# A nanobody against an anti-sigma factor antagonist

The nanobody covers a largely hydrophobic patch of helices and loops on its target, an anti-sigma factor antagonist. All structures and outcomes here come from computer prediction, with no experimental check.

Target: MSQGPRRLLRLETVDGVTVVSFVDTKIVTEEQIQEVGEQLYSLVEDEGHKSLLLNFGNVQYLSSAALGKLINLKKKVAAVKGKLKLCCIHPDLLEVFRITRLDQVFEIYPEEQTALDKF

Starting nanobody: QVQLVESGGGSVQAGGSLRLSCVASGDTSGIFAVGWFRQAPGKEREGVAALLLISGETYYADSVKGRFTVSLDNAKNTVYLQMNSLKPEDTALYYCAAVVGLTAKLLKVELYDYWGQGTQVTVSA

Backbone model:
Amino acid sequence: MSQGPRRLLRLETVDGVTVVSFVDTKIVTEEQIQEVGEQLYSLVEDEGHKSLLLNFGNVQYLSSAALGKLINLKKKVAAVKGKLKLCCIHPDLLEVFRITRLDQVFEIYPEEQTALDKF
Amino acid sequence: QVQLVESGGGSVQAGGSLRLSCVASGDTSGIFAVGWFRQAPGKEREGVAALLLISGETYYADSVKGRFTVSLDNAKNTVYLQMNSLKPEDTALYYCAAVVGLTAKLLKVELYDYWGQGTQVTVSA
Repeated sequence: MSQGPRRLLRLETVDGVTVVSFVDTKIVTEEQIQEVGEQLYSLVEDEGHKSLLLNFGNVQYLSSAALGKLINLKKKVAAVKGKLKLCCIHPDLLEVFRITRLDQVFEIYPEEQTALDKF
Repeated sequence: QVQLVESGGGSVQAGGSLRLSCVASGDTSGIFAVGWFRQAPGKEREGVAALLLISGETYYADSVKGRFTVSLDNAKNTVYLQMNSLKPEDTALYYCAAVVGLTAKLLKVELYDYWGQGTQVTVSA
């Protein structure tokens, strides 16, 4: 009946890297954003993942509150001396990263394999 | 849910100045940008200026660059539009609006989610 702890994320391990994909194409409601954030934080804080690649290929729309969750995730990954990379961000959303200067904060790659090669 | 209330409109002679205020209330934590828009009689609503809340970066329509300045007072949840060197062509109903979704198209009317009621600015020759 109840959904499992990874309902909003799909995980895959590739050469020691945890590749995280998002189940929903739109991440907009406060509830979704809070749950996605908590599931991402748990990967680092509870499950000990230190090398994370977030694949945004399925994400078509993202509300601004999600940016705060990503920034916080970066801080948590840095606290354990881990690595966080992003990939496959649609062009319209990628331009938002540029105008907010978050492209200077995050390592962003056009394709998953390109990001994986850089871990 | 966000509520936006504009104030500061009025009548002024060409070359004068006005400052508009937009007070935001409700759940303002998710706002990505605040924009100022205007609609002159018989014309479509158009983007004037915008402010990104995360960075403080500002954007302006070409017709107002150098004359208008948008700014934020976080303590008062208020965004201002300072309008200097006003022209009769600036006569319009001015609106503030807020968008919660991520977009780089900050002066596009159709992308904004919440709207105020508007405040009238009239510039006489």

Numbering is sequential along each chain, not by an antibody scheme. Every edit is in the binder, and each mutant is compared with the current lead, initially the starting nanobody.

## p.Gly30Ser/p.Leu102Ala

The backbone of Gly30 in CDR1 hydrogen-bonds to target Ser64. Leu102 in CDR3 makes a backbone hydrogen bond with target Leu62 and nestles among Leu62, Ser63, Ser64, Leu67, Leu93 and Val96. What do serine and alanine do here?

Result: A predicted loss, with no reliable pose. Alanine probably leaves the hydrophobic pocket underfilled, though the serine may also contribute.

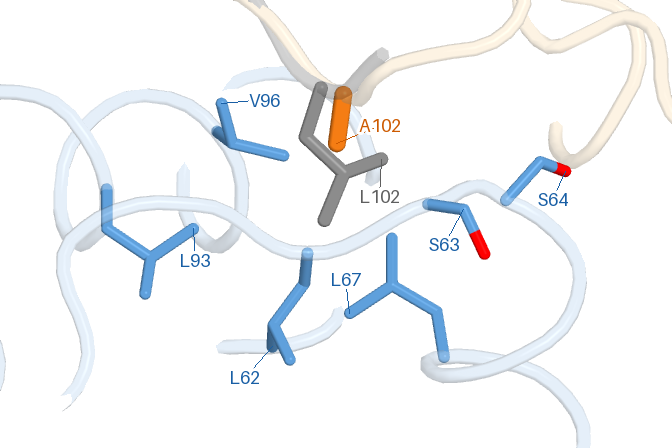
p.Leu102Ala amid target Leu62, Leu67, Leu93 and Val96, with the old side chain gray, the new one orange and target residues blue. Each close-up shows one of several predicted models, with close polar atoms joined by dashes; the discussion ignores those that don't recur across predictions.

## p.Asp27Glu/p.Leu52Asp/p.Tyr59Asn

Asp27 in CDR1 lies near the like-charged target Glu30. In CDR2, Leu52 rests on target Ile99 and Tyr59 grazes it. How does a more polar set fare?

Result: The predicted loss is large, and the binding mode uncertain. Glutamate retains the negative charge, while aspartate is probably a poor neighbour for hydrophobic Ile99.

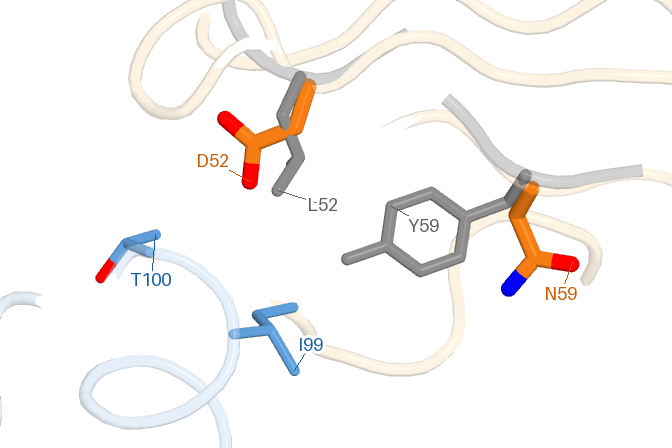
p.Leu52Asp/p.Tyr59Asn, overlaid on the earlier pose, near target Ile99 and Thr100.

## p.Tyr59Gln/p.Leu102Phe

Tyr59 only brushes target Ile99, whereas Leu102 fills the pocket beside target Leu67 and Leu93. What follows from glutamine and phenylalanine?

Result: This mutant takes a large predicted loss and cannot be placed with confidence. The rigid phenyl ring may not fit a pocket that accepts leucine.

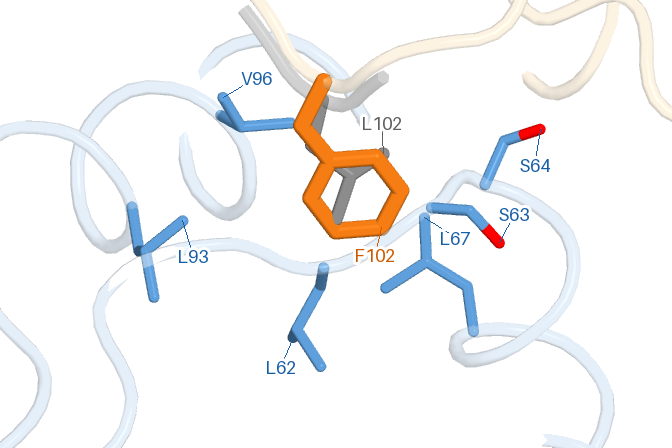
p.Leu102Phe among target Leu62, Leu67, Leu93 and Val96.

## p.Ile54Arg/p.Leu102Ala

Ile54 in CDR2 leans on target Thr100, and Leu102 occupies its pocket. How does a charge at the first combine with a shorter side chain at the second?

Result: A large predicted loss, without a dependable pose. The deficit exceeds that of the earlier Ala102 mutant, so arginine may add its own penalty.

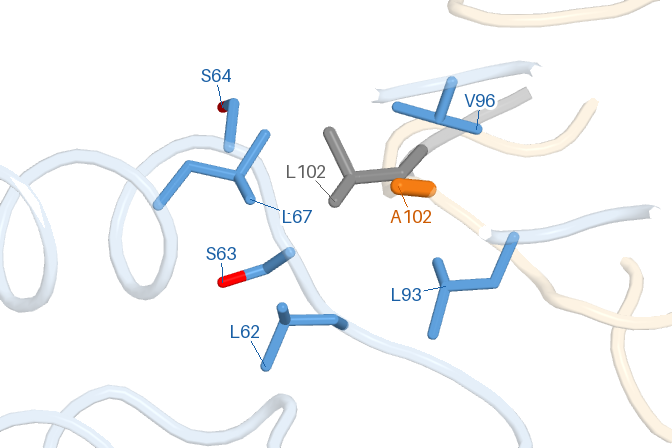
p.Leu102Ala with target Leu62, Ser64, Leu67, Leu93 and Val96.

## p.Val100Thr/p.Leu102Gly/p.Thr103Leu

In CDR3, Val100 hydrogen-bonds through its backbone to target Ser64, Leu102 sits in the pocket, and Thr103 skims target Val96 and Ile99. What happens when leucine shifts one place along and Val100 turns polar?

Result: No trustworthy pose emerges, and the predicted loss is large. Glycine likely empties the pocket and loosens the loop, and the neighbouring leucine does not appear to compensate.

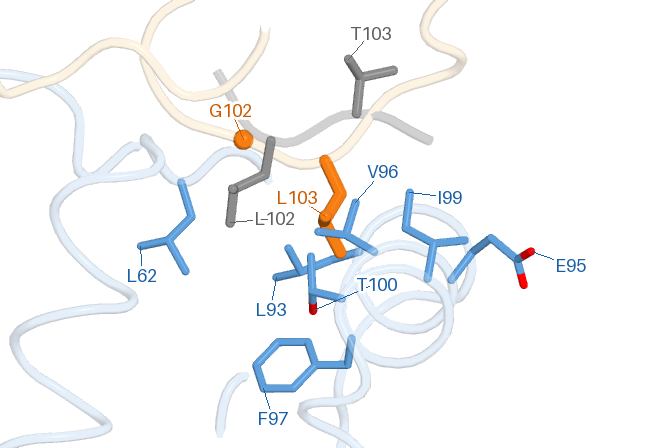
p.Leu102Gly/p.Thr103Leu, overlaid on the earlier pose, near target Leu62, Leu93, Val96 and Ile99.

## p.Ser55Ala/p.Gly101Ile

Ser55 in CDR2 has no lasting contact, and Gly101 in CDR3 just reaches target Tyr61, Leu62 and Ser63. What do two more hydrophobic residues bring?

Result: A predicted gain makes this the current lead. Ile101 packs against target Val28 and Tyr61, while Ala55 makes no steady contact. Target Asp92 picks up hydrogen bonds from binder Thr103 and the Ala104 backbone, plus packing from Lys105. Isoleucine plausibly adds buried surface and steadies CDR3, although neither edit is tested alone.

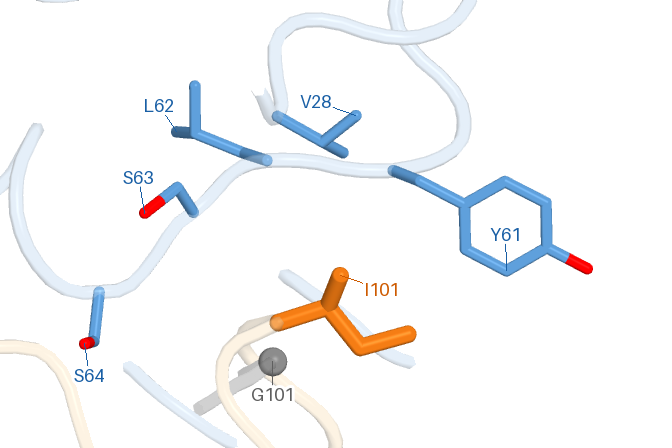
p.Gly101Ile beside target Val28, Tyr61 and Leu62.

## p.Tyr59Met/p.Thr103Arg

Tyr59 grazes target Ile99, and Thr103 now hydrogen-bonds to target Asp92. How do methionine and arginine compare?

Result: The pair gives a predicted loss. Met59 still grazes Ile99, but Arg103 forms no salt bridge with Asp92 and merely brushes target Tyr61, Val96 and Ile99. Despite some new packing nearby, both Asp92 hydrogen bonds and some to target Ser64 disappear. Arginine may be too long for this spot.

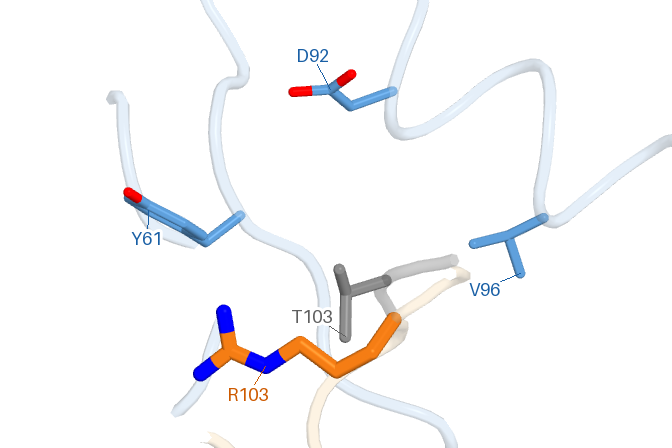
p.Thr103Arg near target Tyr61, Asp92 and Val96.

## p.Phe32Tyr/p.Ile54Leu

Phe32 in CDR1 lies against target Ser64, Val96 and Thr100. In the current lead, Ile54 only skims target Leu67 and Thr100. What do two conservative edits do?

Result: They bring a large predicted loss. Tyr32 keeps Ser64 and Val96, Leu54 skims Leu67, and both lose target Thr100. The added hydroxyl may be awkward to bury, but these modest contact changes hardly explain the size of the drop.

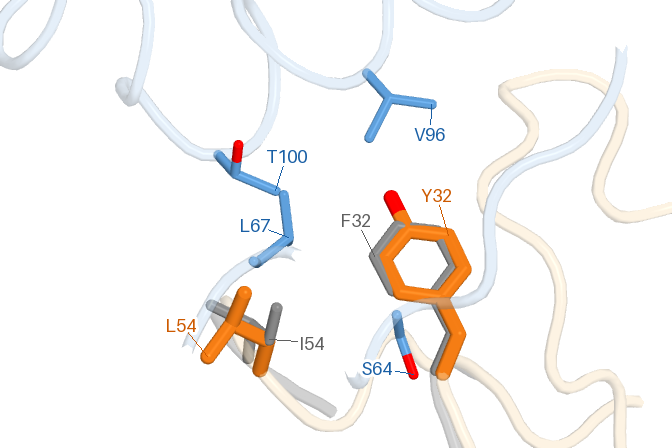
p.Phe32Tyr/p.Ile54Leu with target Ser64, Leu67, Val96 and Thr100.

## p.Ile54Met/p.Val100Thr

Ile54 lightly touches target Leu67 and Thr100, while binder Val100 holds target Ser64 through its backbone. What comes of methionine and threonine?

Result: The mutant earns a predicted gain and becomes the current lead. Met54 packs on the target's Leu67, Thr100 and Leu102, and binder Thr100 preserves the Ser64 bonds. Methionine's flexible reach is a plausible cause, though the edits are not separated.

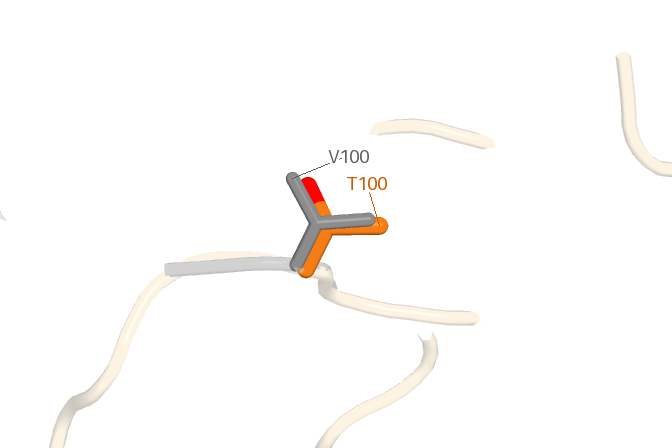
p.Val100Thr, with no target residue near enough to draw.

## p.Val34Met/p.Ala104Pro

Val34 in CDR1 has no steady target contact. Ala104 rests on target Glu95, and its backbone bonds to Asp92. How are methionine and proline received?

Result: The prediction is essentially unchanged, so the current lead stays. Met34 makes no lasting contact, and Pro104 packs on target Asp92, Glu95 and Val96. The Asp92 hydrogen bonds from positions 103 and 104 vanish, perhaps offset by that packing and a new salt bridge from binder Lys105 to Asp92.

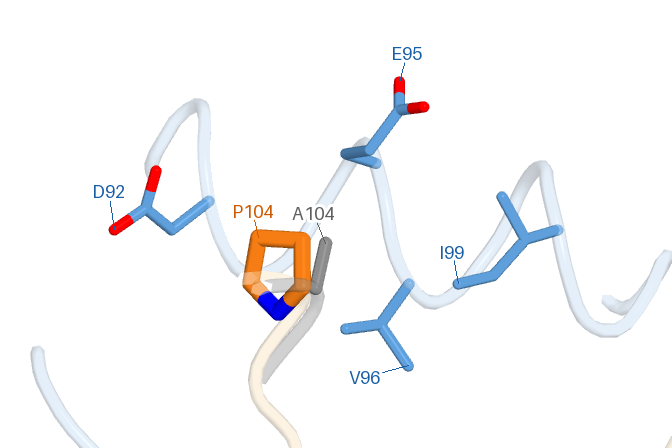
p.Ala104Pro beside target Asp92, Glu95 and Val96.

## p.Met54Val/p.Ala104Phe

Met54 spans target Leu67, Thr100 and Leu102, and Ala104 meets target Asp92 and Glu95. What if one shrinks while the other grows?

Result: A large predicted loss follows. Val54 loses steady contact. Phe104 packs on Asp92 and Glu95, but the Asp92 hydrogen bonds go, as do Lys105's packing and one bond to target Ser64. Valine may fall short while the ring displaces CDR3.

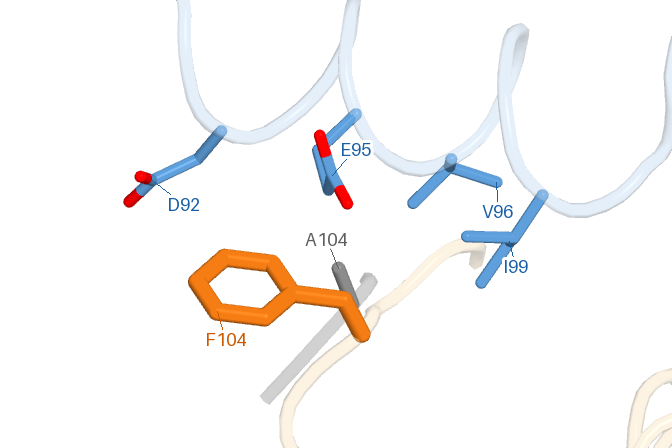
p.Ala104Phe near target Asp92, Glu95 and Val96.

## p.Leu53Lys/p.Ala104Pro/p.Leu106Val

Neither Leu53 in CDR2 nor Leu106 in CDR3 steadily touches the target, while Ala104 engages target Asp92 and Glu95. How does this trio fare?

Result: There is no clear predicted change, and the current lead stands. Lys53 and Val106 stay off the interface. Pro104 packs on Asp92 and Glu95, again accompanied by the Lys105 salt bridge. CDR2 gains packing on target Ile99 and Thr100 as CDR1 loses its hold on Ser64 and Thr100, perhaps an even trade.

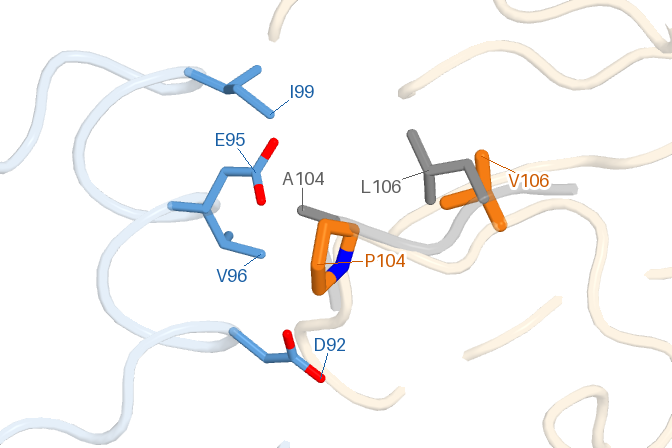
p.Ala104Pro/p.Leu106Val with target Asp92, Glu95, Val96 and Ile99.

## p.Phe32Trp/p.Leu52Val/p.Thr100Val

Phe32 covers target Ser64, Val96 and Thr100, and Leu52 rests on target Ile99. Binder Thr100 bonds to Ser64 through its backbone. What do a larger ring and two valines do?

Result: With a predicted gain, this becomes the current lead. Trp32 keeps the same partners, Val52 only grazes Ile99, and Val100 retains the backbone-to-backbone bond. Binder Ile101 regains packing on target Val28, while Met54 leaves target Leu102. Tryptophan may cover its patch more fully, but the contacts do not single out a cause.

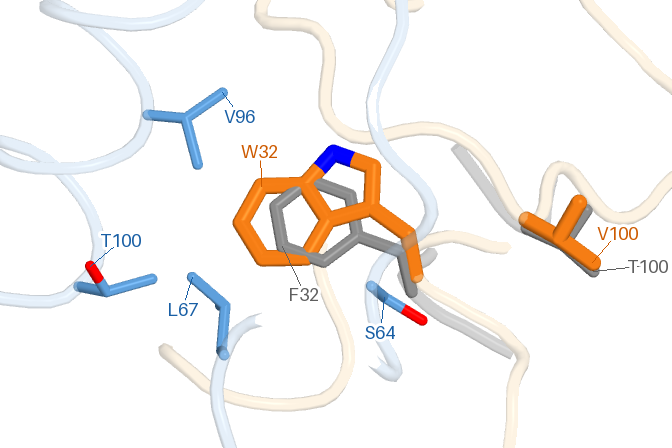
p.Phe32Trp/p.Thr100Val near target Ser64, Leu67, Val96 and Thr100.

## p.Met54Ile/p.Thr103Ser

Met54 packs on target Leu67 and Thr100, and Thr103 hydrogen-bonds to target Asp92. What changes with isoleucine and serine?

Result: The prediction holds level, leaving the current lead in place. Ser103 keeps the bond, suggesting that a small hydroxyl side chain suffices. Ile54 only brushes target Thr100, and a new salt bridge between binder Glu57 and target Arg98 may compensate. Methionine therefore seems helpful at most, not essential.

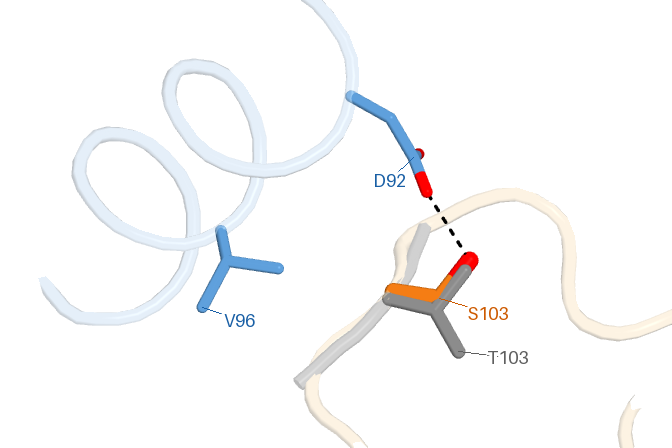
p.Thr103Ser beside target Asp92 and Val96.

## p.Val52Pro/p.Leu102Phe

Val52 skims target Ile99, and binder Leu102 fills the pocket by target Leu62, Leu67 and Leu93. How do proline and phenylalanine fare in the current lead?

Result: The predicted loss is large, and the pose unreliable. Phenylalanine may again crowd the pocket, and proline could distort CDR2.

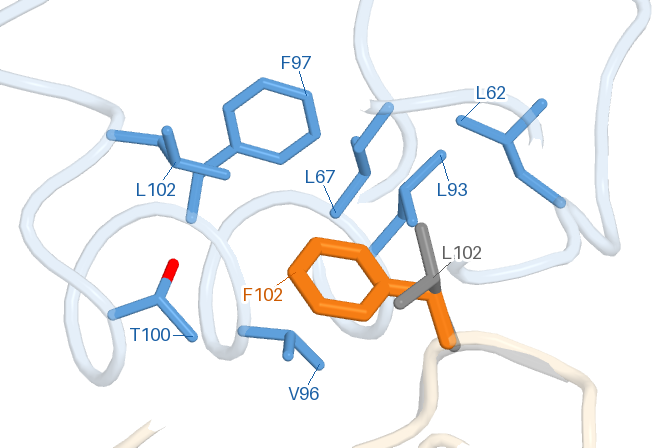
p.Leu102Phe among target Leu62, Leu67, Leu93, Val96 and Phe97.

## p.Met54Ser/p.Tyr59Val/p.Thr103Leu

Met54 lies on target Leu67 and Thr100, Tyr59 grazes target Ile99, and Thr103 bonds to target Asp92. What happens when two shrink and the third turns hydrophobic?

Result: This combination shows a large predicted loss. Ser54 and Val59 have no steady contact, and Leu103 just reaches target Val96. Both Asp92 hydrogen bonds disappear. Binder Val52 now packs on Ile99, but that seems too little to replace the missing contacts.

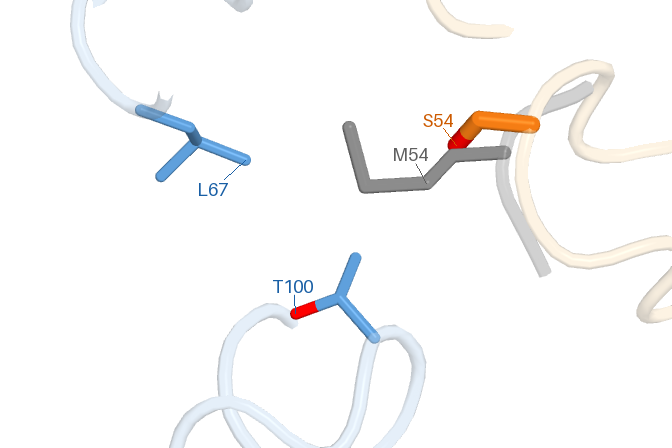
p.Met54Ser near target Leu67 and Thr100.

## p.Ile31Gln/p.Trp32Leu/p.Ala104His

Ile31 in CDR1 brushes target Ser64, Trp32 covers target Ser64, Val96 and Thr100, and Ala104 meets target Asp92 and Glu95. What do glutamine, leucine and histidine offer?

Result: A large predicted loss. Gln31 still brushes Ser64, but Leu32 keeps only Val96. His104 packs on Asp92 and Glu95 and hydrogen-bonds to Asp92, which binder Thr103 and Lys105 release. CDR2 contacts also shift. The missing ring and the added bulk at 104 may both be costly.

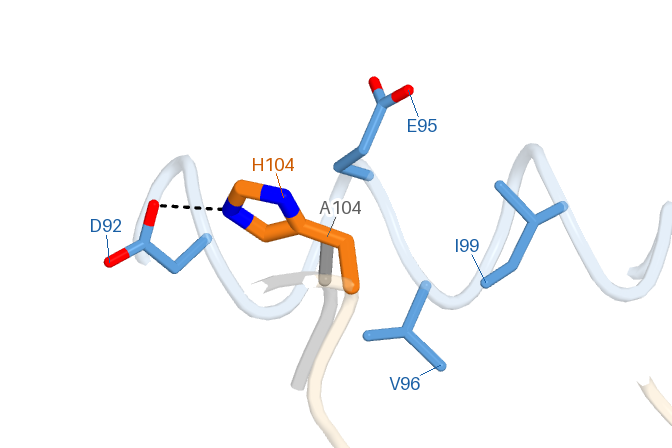
p.Ala104His beside target Asp92, Glu95 and Val96.

## The best design

The best design carries p.Phe32Trp/p.Leu52Val/p.Ile54Met/p.Ser55Ala/p.Gly101Ile, with position 100 back at valine. It shows a large predicted gain over the start, and its interface is modelled with confidence.

Final nanobody: QVQLVESGGGSVQAGGSLRLSCVASGDTSGIWAVGWFRQAPGKEREGVAALVLMAGETYYADSVKGRFTVSLDNAKNTVYLQMNSLKPEDTALYYCAAVVILTAKLLKVELYDYWGQGTQVTVSA

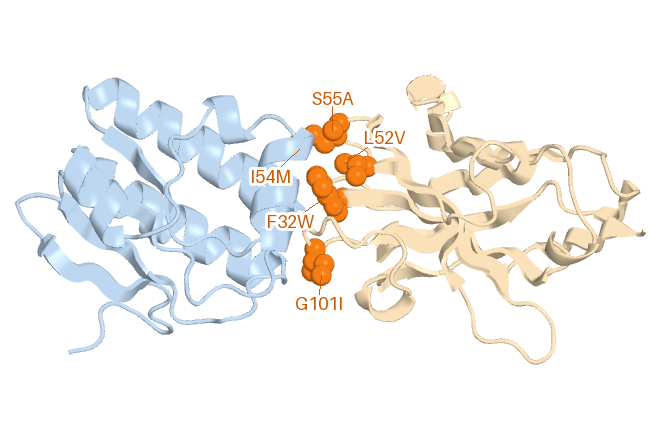
The final complex, with the target pale blue, the binder pale orange and side chains that differ from the start as orange spheres.

## What this target wants

The predictions favor a CDR3 centred on Leu102, which fills the pocket lined by target Leu62, Leu67, Leu93 and Val96. Every mutant with alanine, glycine or phenylalanine there lacks a reliable pose, although each carries other edits too.

Around it, they favor a hydrophobic Ile101 against target Val28 and Tyr61, and threonine or serine at 103 to bond with target Asp92. Position 104 suits compact alanine or proline, with Lys105 close to Asp92. Binder position 100 works through its backbone and accepts valine or threonine, holding target Ser64 together with binder Gly30.

In the other loops, the predictions favor tryptophan or phenylalanine at 32, over target Ser64, Val96 and Thr100. At 54 they favor methionine, which reaches target Leu67 and Thr100, with isoleucine tolerated.

Substitutions to avoid, all seen only in combinations with predicted losses, are tyrosine or leucine at 32, aspartate or proline at 52, arginine, leucine, valine or serine at 54, arginine or leucine at 103, and bulky aromatic rings at 104. Replacing Tyr59 also accompanies a loss each time, despite its faint contact.